The surface that the nanobody covers on this DUF6673 domain-containing protein from Eubacteriales is largely helical, with nonpolar side chains lying among charged ones.

Target sequence: MSLFKFGNLEAEIDFTDVLFLENLEDAKQAMKEEAARVPKTGKTADIIRAQCQCYFNFFDRVIGEGAHEEMFQGKISLNACLDAADELLKFENDEATKLNGRYSEYTIQQHGNRQQRRNYNKQHGKKQNKGNVTYYRNGNR

Starting nanobody: QVQLVESGGGLVQAGGSLRLSCAASGSLGGFGVRGWYRQAPGKQRELVAAIDFFEMTNYADSVKGRFTLSRDNAKNTVYLQMNSLKPEDTAVYYCNVGSSGDYWGQGTQVTVSS

Computed backbone of the complex, before any changes:
């Protein structure tokens, strides 16, 4: 079991869960629509606030209501939102690497090539939760 | 896993145009900041253009007015339209995903001849 972590948020995310993936696509579509309504001109602080709100809504839709509050703890910063998006992308890629490793381990076992297994790191997590996503506050739930 | 596929490079005469494409795969591959960098022989890799999810762009001074970066979020693809090409634009062009610079394509060669 792997946890996505940012700020005070810790969340169990399974990128192979069909319901999660369907929800992710809906969240991406909603963010696209919200982003189209963000002003292109005006006071910089107002534009950045609106952009951050798009990210806050995205994380809440993907992870769960209240997630952005745990992630950002009241800070309204586009840099922080971009950092969080980068961390989620990194987390997805790390989980994909673990999945590919499972396939490599399976393929080696099916075809008997033990030498390829020497390069194989521990890749197995434990399942812990049910549903699409569960998250935790740092030190609280 | 993010995979980045660049295309559209090639040989072109000075004053010509090329359009580079970079498709990203994976659930989050088109999400966030996307960019193009280039590296000429013996030089450090430099930012050419970047575009965020809100289509706000940033260009290197050397390409402003000649290059246009755009994105198609439905296809998870960014495009770099390069006009009025100069020999000094000759480089390997790399696309990336994310603001941290950790995810790169294999690069596509652009060669501008006199």
């Amino acid at each position: 079991m792997s946890l996505f972590k940012f700020g005070n948020l810790e969340a169990e995310i399974d990128f192979t869960d069909v319901l999660f993936l369907e929800n992710l696509e809906d969240a991406k579509q909603a963010m696209k629509e919200e982003a189209a309504r963000v002003p292109k001109t005006g006071k910089t602080a107002d534009i950045i606030r609106a952009q951050c709100q798009c990210y806050f809504n995205f994380f809440d839709r993907v992870i769960g209501e209240g997630a952005h509050e745990e992630m950002f703890q009241g800070k309204i910063s586009l840099n922080a939102c971009l950092d969080a998006a980068d961390e989620l992308l990194k987390f997805e890629n790390d989980e994909a690497t673990k999945l590919n490793g499972r396939y490599s381990e399976y393929t080696i076992q099916q075809h008997g090539n033990r030498q390829q297994r020497r390069n194989y790191n521990k890749q197995h997590g434990k399942k812990q939760n049910k549903g699409n996503v569960t998250y935790y506050r740092n030190g609280n739930r | 896993q993010v995979q980045l596929v660049e295309s559209g490079g090639g040989l072109v005469q000075a004053g010509g145009s090329l359009r580079l494409s970079c498709a990203a795969s994976g659930s989050l591959g088109g999400f966030g900041v996307r960019g193009w960098y280039r590296q000429a022989p013996g030089k450090q890799r430099e930012l050419v253009a970047a575009i965020d999810f809100f289509e706000m762009t940033n260009y290197a001074d050397s390409v402003k007015g000649r290059f246009t970066l755009s994105r198609d979020n439905a296809k998870n693809t960014v495009y770099l339209q390069m006009n009025s090409l100069k020999p000094e634009d000759t480089a390997v062009y790399y696309c990336n995903v994310g603001s941290s610079g950790d995810y790169w394509g294999q690069g596509t060669q652009v060669t501008v001849s006199s």

The site includes target Met31, Ala35, Tyr55, Phe58, Ala85, Leu88 and Leu89, the acidic Asp86 and Glu92, and a loop bearing Val38 and Lys40. All structures and outcomes here are computed, not measured in an assay. Each step alters the parent, the best design up to that point. Substitutions are always in the binder, which is numbered sequentially rather than by an antibody scheme.

## Step 1: S27W + L28I + Y103P

In CDR1, Ser27 hydrogen bonds to target Lys28 and Glu92, and Leu28 rests against target Leu88, Leu89 and Glu92. Tyr103 in CDR3 lies on target Leu89 and Asn93. The variant ranks far worse and cannot be placed reliably. Added bulk, altered branching or proline's backbone constraint could each be responsible.

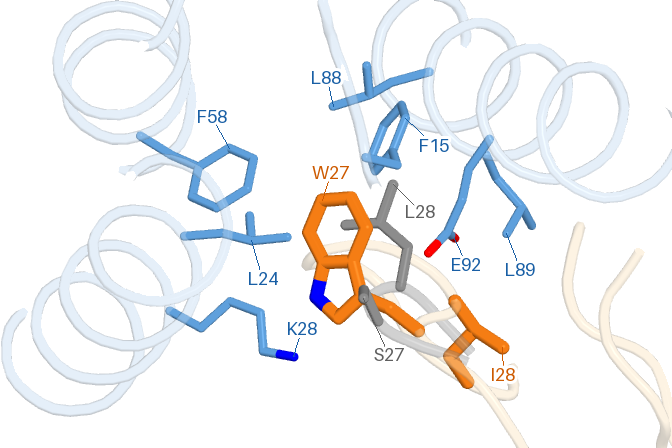
S27W and L28I overlaid on the parent's pose near target Lys28, Leu88, Leu89 and Glu92, with old side chains gray, new ones orange and target residues blue. These views use one predicted model apiece and draw its polar contacts as dashes; the text counts only contacts that most of the models share.

## Step 2: S100R

Ser100 in CDR3 only grazes target Asp86. With arginine the ranking is about the same, and the parent stays. Arg100 forms salt bridges with target Asp86 and Glu87, while binder Val33 loses target Leu82. The cost of stripping water from the charges may offset their attraction.

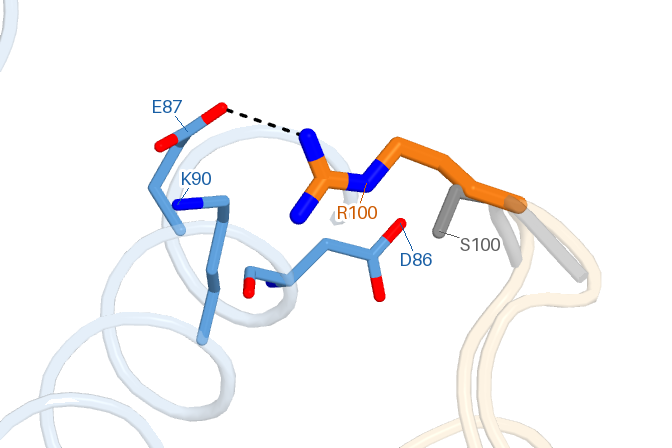
S100R with target Asp86, Glu87 and Lys90.

## Step 3: S27H + F31L + M56N

Ser27 bonds to target Lys28 and Glu92, Phe31 in CDR1 sits against target Met31, Tyr55 and Phe58, and Met56 in CDR2 brushes target Gln51. This combination is predicted to bind better and becomes the parent.

His27 keeps the backbone bonds and trades serine's side-chain bond for contact with target Leu21, Leu24 and Glu92. Leu31 meets target Met31, Phe58 and Ala85, and its backbone bonds to target Tyr55. Asn56 remains peripheral. Improved nonpolar fit is plausible, but no single substitution can be credited.

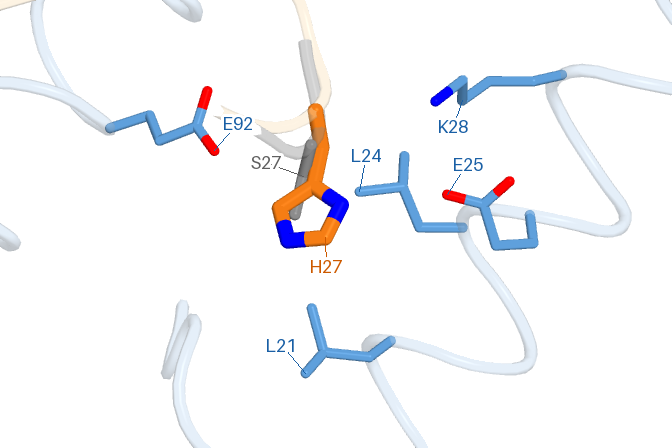
S27H with target Leu21, Leu24, Lys28 and Glu92.

## Step 4: L31V

Binder Leu31 spans target Met31, Phe58 and Ala85. Shortening it leaves the ranking essentially unchanged, and leucine is retained. Val31 keeps target Phe58 and the backbone bond to Tyr55, suggesting that a smaller nonpolar residue can do the essential work here.

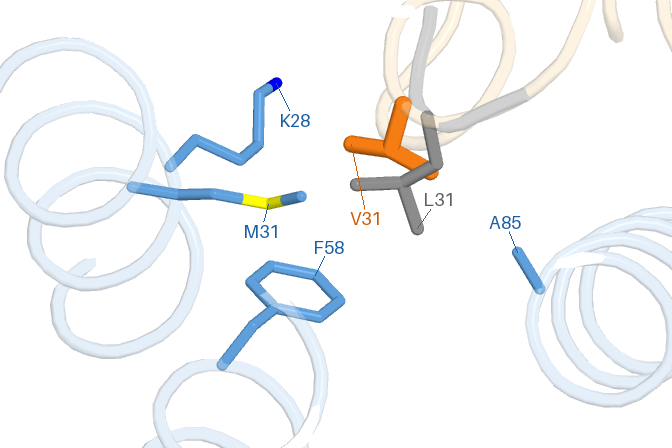
L31V with target Met31, Phe58 and Ala85.

## Step 5: Y103D

Tyr103 in CDR3 leans on target Leu89. The aspartate variant ranks worse and is dropped. Asp103 finds no lasting partner on the target. Lost nonpolar contact may contribute, as may a new negative charge facing a helix rich in acidic residues.

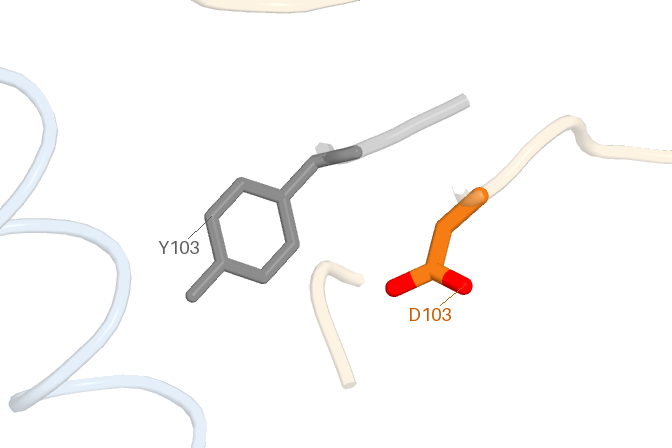
Y103D, with the parent overlaid on the new pose and no target residue close enough to draw.

## Step 6: L28N + Y103P

Binder Leu28 nestles among target Phe15, Leu88, Leu89 and Glu92, bonding to the last through its backbone, while Tyr103 touches target Leu89. Predicted binding is far worse. The pose shifts, Asn28 makes only glancing contact and Pro103 makes none that persists. Binder Leu31 also loses target Ala85, and binder Phe54 loses target Val38. Asparagine probably suits this greasy patch poorly, though proline may share the blame.

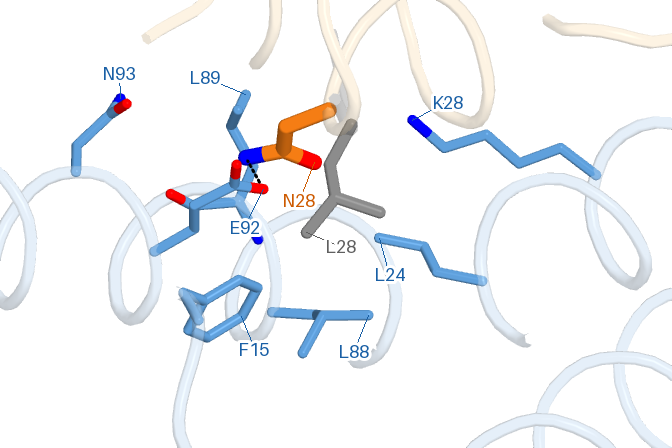
L28N with target Phe15, Leu88, Leu89 and Glu92.

## Step 7: G29M + L31R + F54N

Gly29 in CDR1 skims target Leu89, and Leu31 lies against target Met31, Phe58 and Ala85. Phe54 in CDR2 occupies a pocket formed by target Ala35, Val38, Gln51, Cys54 and Tyr55. The design ranks far worse, with no dependable binding arrangement. Putting charged and polar groups into hydrophobic sites is a likely cause, and losing glycine's flexibility may add to it.

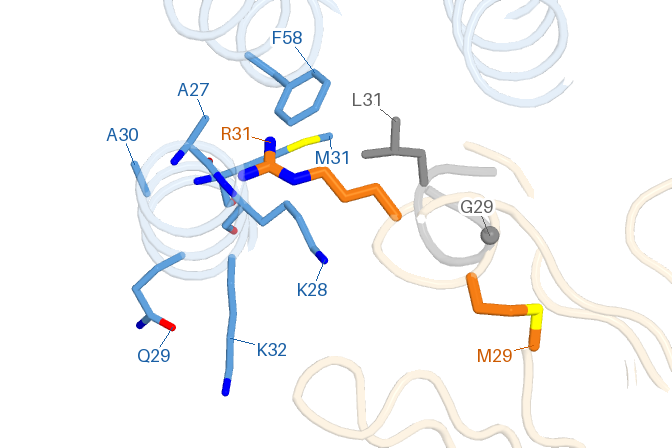
L31R and G29M overlaid on the parent's pose near target Lys28, Met31 and Phe58.

## Step 8: G32M + F54M

Gly32 in CDR1 hardly reaches target Tyr55 and Leu82, whereas binder Phe54 fills its pocket. Together, the methionines are predicted to bind far worse. Met32 gains target Ala85 and Leu89, but Met54 misses target Val38. Although a few contacts form elsewhere, binder Leu31 loses target Ala85 and its bond to Tyr55. A flexible chain may replace the flat ring poorly, or Met32 may disturb its neighbor.

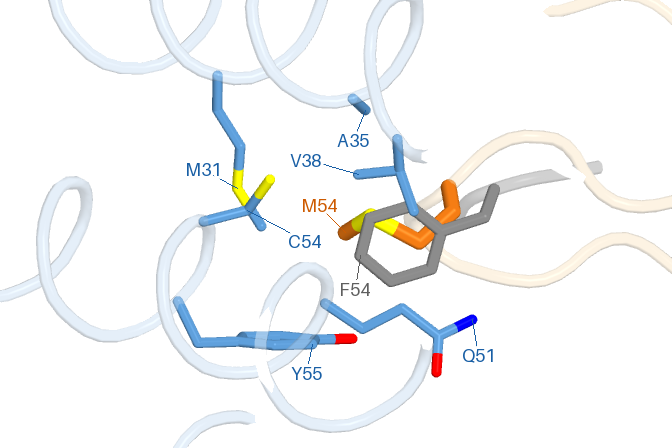
F54M with target Ala35, Val38, Gln51, Cys54 and Tyr55.

## Step 9: H27S + F53A

His27 contacts target Leu21, Leu24, Lys28 and Glu92, and Phe53 in CDR2 covers target Met31, Lys32 and Ala35. The pair ranks better and is carried forward.

Ser27 restores the side-chain bond to target Glu92, while Ala53 makes little contact. New hydrogen bonds link binder Gln1 to target Asp94, binder Ser25 to target Asn93, and the binder Phe54 backbone to target Lys40. Binder Leu28 loses target Phe15, and Tyr103 loses target Leu89. Less bulk may let the loops settle, although the substitutions cannot be judged separately.

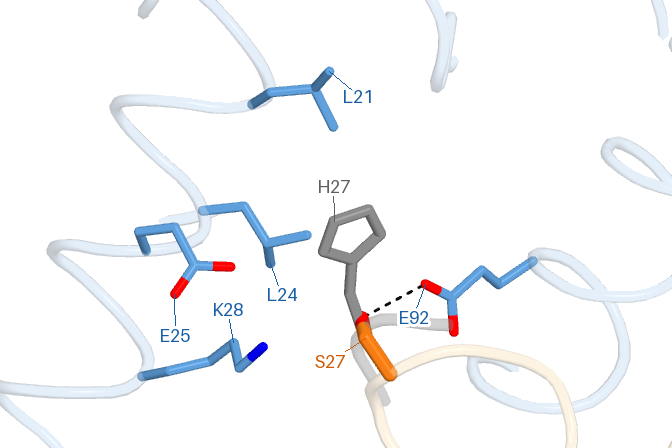
H27S with target Leu21, Leu24, Lys28 and Glu92.

## Step 10: L31D + S99N

Binder Leu31 sits against target Met31, Phe58 and Ala85, and the backbone of Ser99 in CDR3 bonds to target Asp86. The result ranks far worse, and its placement is uncertain. Burying a carboxylate among nonpolar groups is the more obvious liability, but the effect of Asn99 is unresolved.

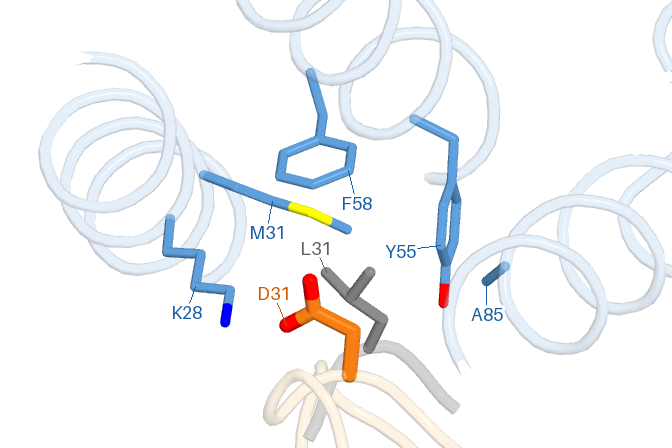
L31D with target Met31, Tyr55, Phe58 and Ala85.

## Step 11: L28M + S99D

Binder Leu28 contacts target Lys28, Leu88, Leu89 and Glu92, while Ser99 bonds to target Asp86. This variant is predicted to bind far worse than the parent. In a shifted pose, Met28 keeps the target leucines and reaches Phe58 and Ala85, but loses Glu92. The bonds from binder Gln1 and Ser25 disappear. Asp99 keeps its backbone bond yet lies near target Asp83 and Asp86, so repulsion probably contributes.

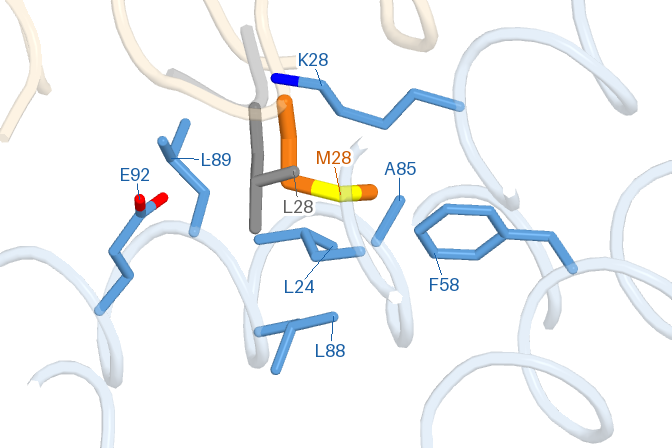
L28M with target Phe58, Ala85, Leu88, Leu89 and Glu92.

## Step 12: L28E + N56H + S99Y

Binder Leu28 rests by target Leu88, Leu89 and Glu92, Asn56 now hydrogen bonds to target Lys40, and Ser99 bonds to target Asp86. The substitutions rank far worse, yielding no trustworthy complex. Glu28 would put a negative charge beside both the leucines and Glu92, and the new rings may crowd their polar partners.

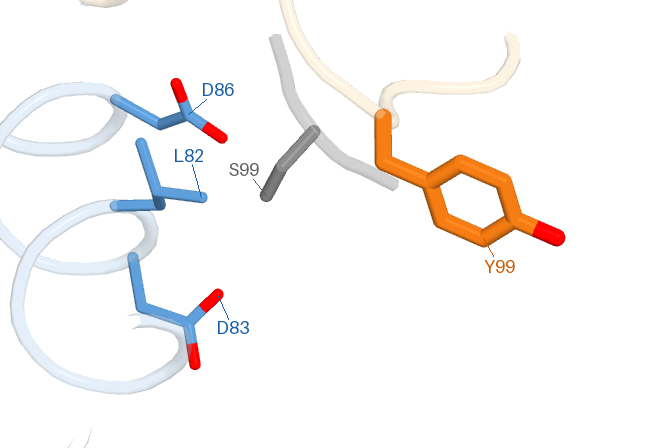
S99Y overlaid on the parent's pose near target Leu82, Asp83 and Asp86.

## Step 13: S27K + G32A + S99G

Ser27 bonds to target Lys28 and Glu92, Gly32 lies loosely near target Tyr55 and Leu82, and Ser99 bonds to target Asp86. Predicted binding is little changed, so the parent stands. Lys27 preserves the backbone bonds, Ala32 and Gly99 merely brush target Asp86, and binder Leu31 gains side-chain contact with target Tyr55. These substitutions appear tolerated, unless gains and losses cancel.

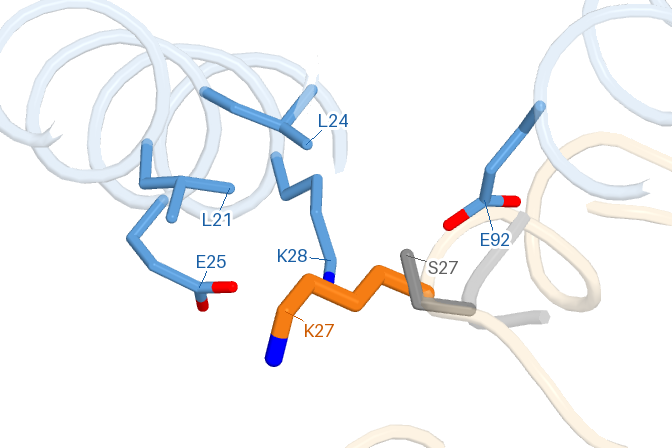
S27K with target Glu25, Lys28 and Glu92.

## Step 14: L31Y + F54Y + G98K

Binder Leu31 and Phe54 occupy their nonpolar sites on either side of target Tyr55, and Gly98 in CDR3 just reaches target Asp86. The variant ranks far worse and has no well-defined pose. Phenylalanine has been accommodated at both 31 and 54, so burying tyrosine's hydroxyl may be costly. Lys98 could equally distort CDR3.

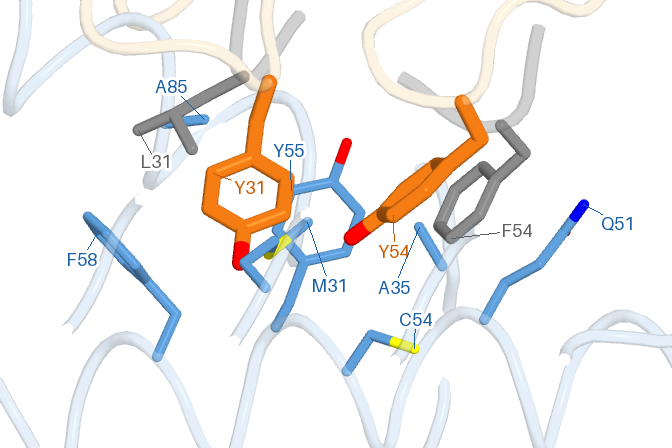
F54Y and L31Y overlaid on the parent's pose near target Met31, Cys54, Tyr55 and Phe58.

## Step 15: F54R + N56Q + S99V

Binder Phe54 fills its pocket and, like Asn56, hydrogen bonds to target Lys40, while Ser99 engages target Asp86. Binding is predicted to be far worse, and the modelled placement is unreliable. Arg54 would bring positive charge into a mostly nonpolar pocket beside target Lys40, a plausible cause that is not separated from the other changes.

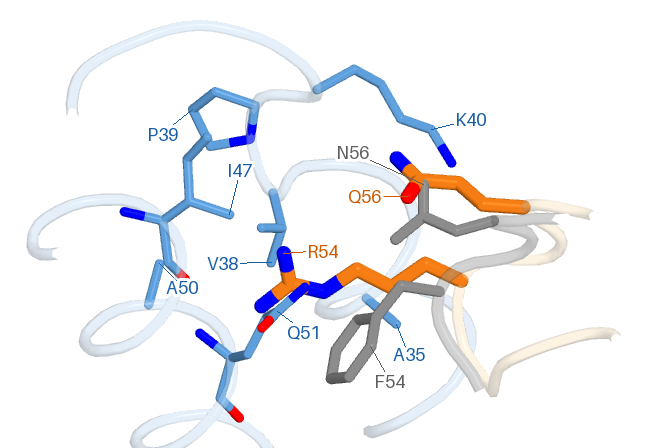
F54R and N56Q overlaid on the parent's pose near target Ala35, Val38, Lys40 and Gln51.

## Step 16: G32L

Gly32 makes only faint contact with target Tyr55 and Leu82. Leucine ranks better and is kept. Leu32 settles against target Ala85 and Leu89, binder Leu31 gains side-chain contact with target Tyr55, and the Ser100 backbone bonds to target Asp86. Binder Leu28 gives up its bond to target Glu92.

The gain belongs to this one substitution, probably because it covers nonpolar surface that glycine left open. Met32 reached the same target residues in step 8, which casts suspicion on F54M there, although the parent and the shape of the side chain also differed.

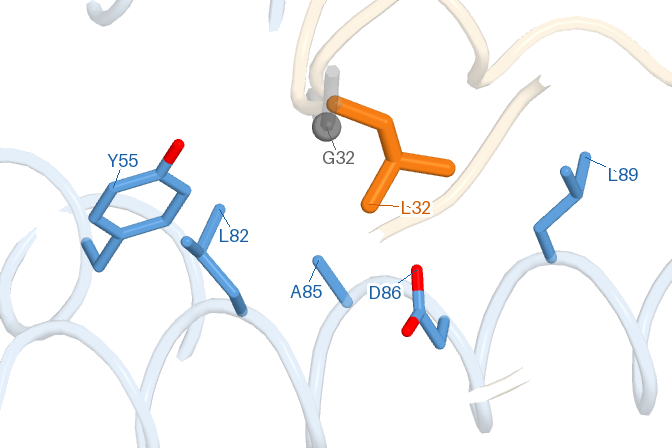
G32L with target Tyr55, Leu82, Ala85, Asp86 and Leu89.

## The resulting design

The best design carries F31L + G32L + F53A + M56N. It ranks far better than the start, and its interface is predicted with confidence.

Final nanobody: QVQLVESGGGLVQAGGSLRLSCAASGSLGGLLVRGWYRQAPGKQRELVAAIDAFENTNYADSVKGRFTLSRDNAKNTVYLQMNSLKPEDTAVYYCNVGSSGDYWGQGTQVTVSS

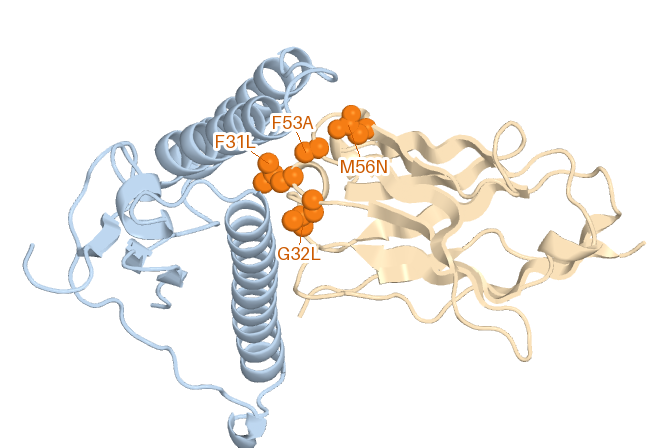
The final complex, with the target pale blue, the binder pale orange and side chains that differ from the start as orange spheres.

## What the target wants

The predictions favor a nonpolar core supplied by CDR1 and CDR2. Binder Leu28 covers target Leu88 and Leu89, and Leu32 covers target Ala85 and Leu89, with binder Val2 and Val97 also meeting Leu89. Position 31 suits leucine or valine against target Phe58. Phenylalanine is favored at 54, in the pocket between target Ala35, Val38 and Tyr55. Every variant replacing Leu28 or Phe54 ranks far worse, though always alongside other substitutions.

Around this core, the modelled interface uses small polar residues: Ser27 for target Lys28 and Glu92, Asn56 for target Lys40, and the backbones of Ser99 and Ser100 for target Asp86. Position 27 accepts several side chains, alanine suffices at 53, and arginine at 100 adds salt bridges without a predicted benefit.

The predictions disfavor aspartate at 103. With less certainty, they also argue against charged or polar side chains at 28, 31 and 54, proline at 103, and negative charge at 99 beside the target's aspartates.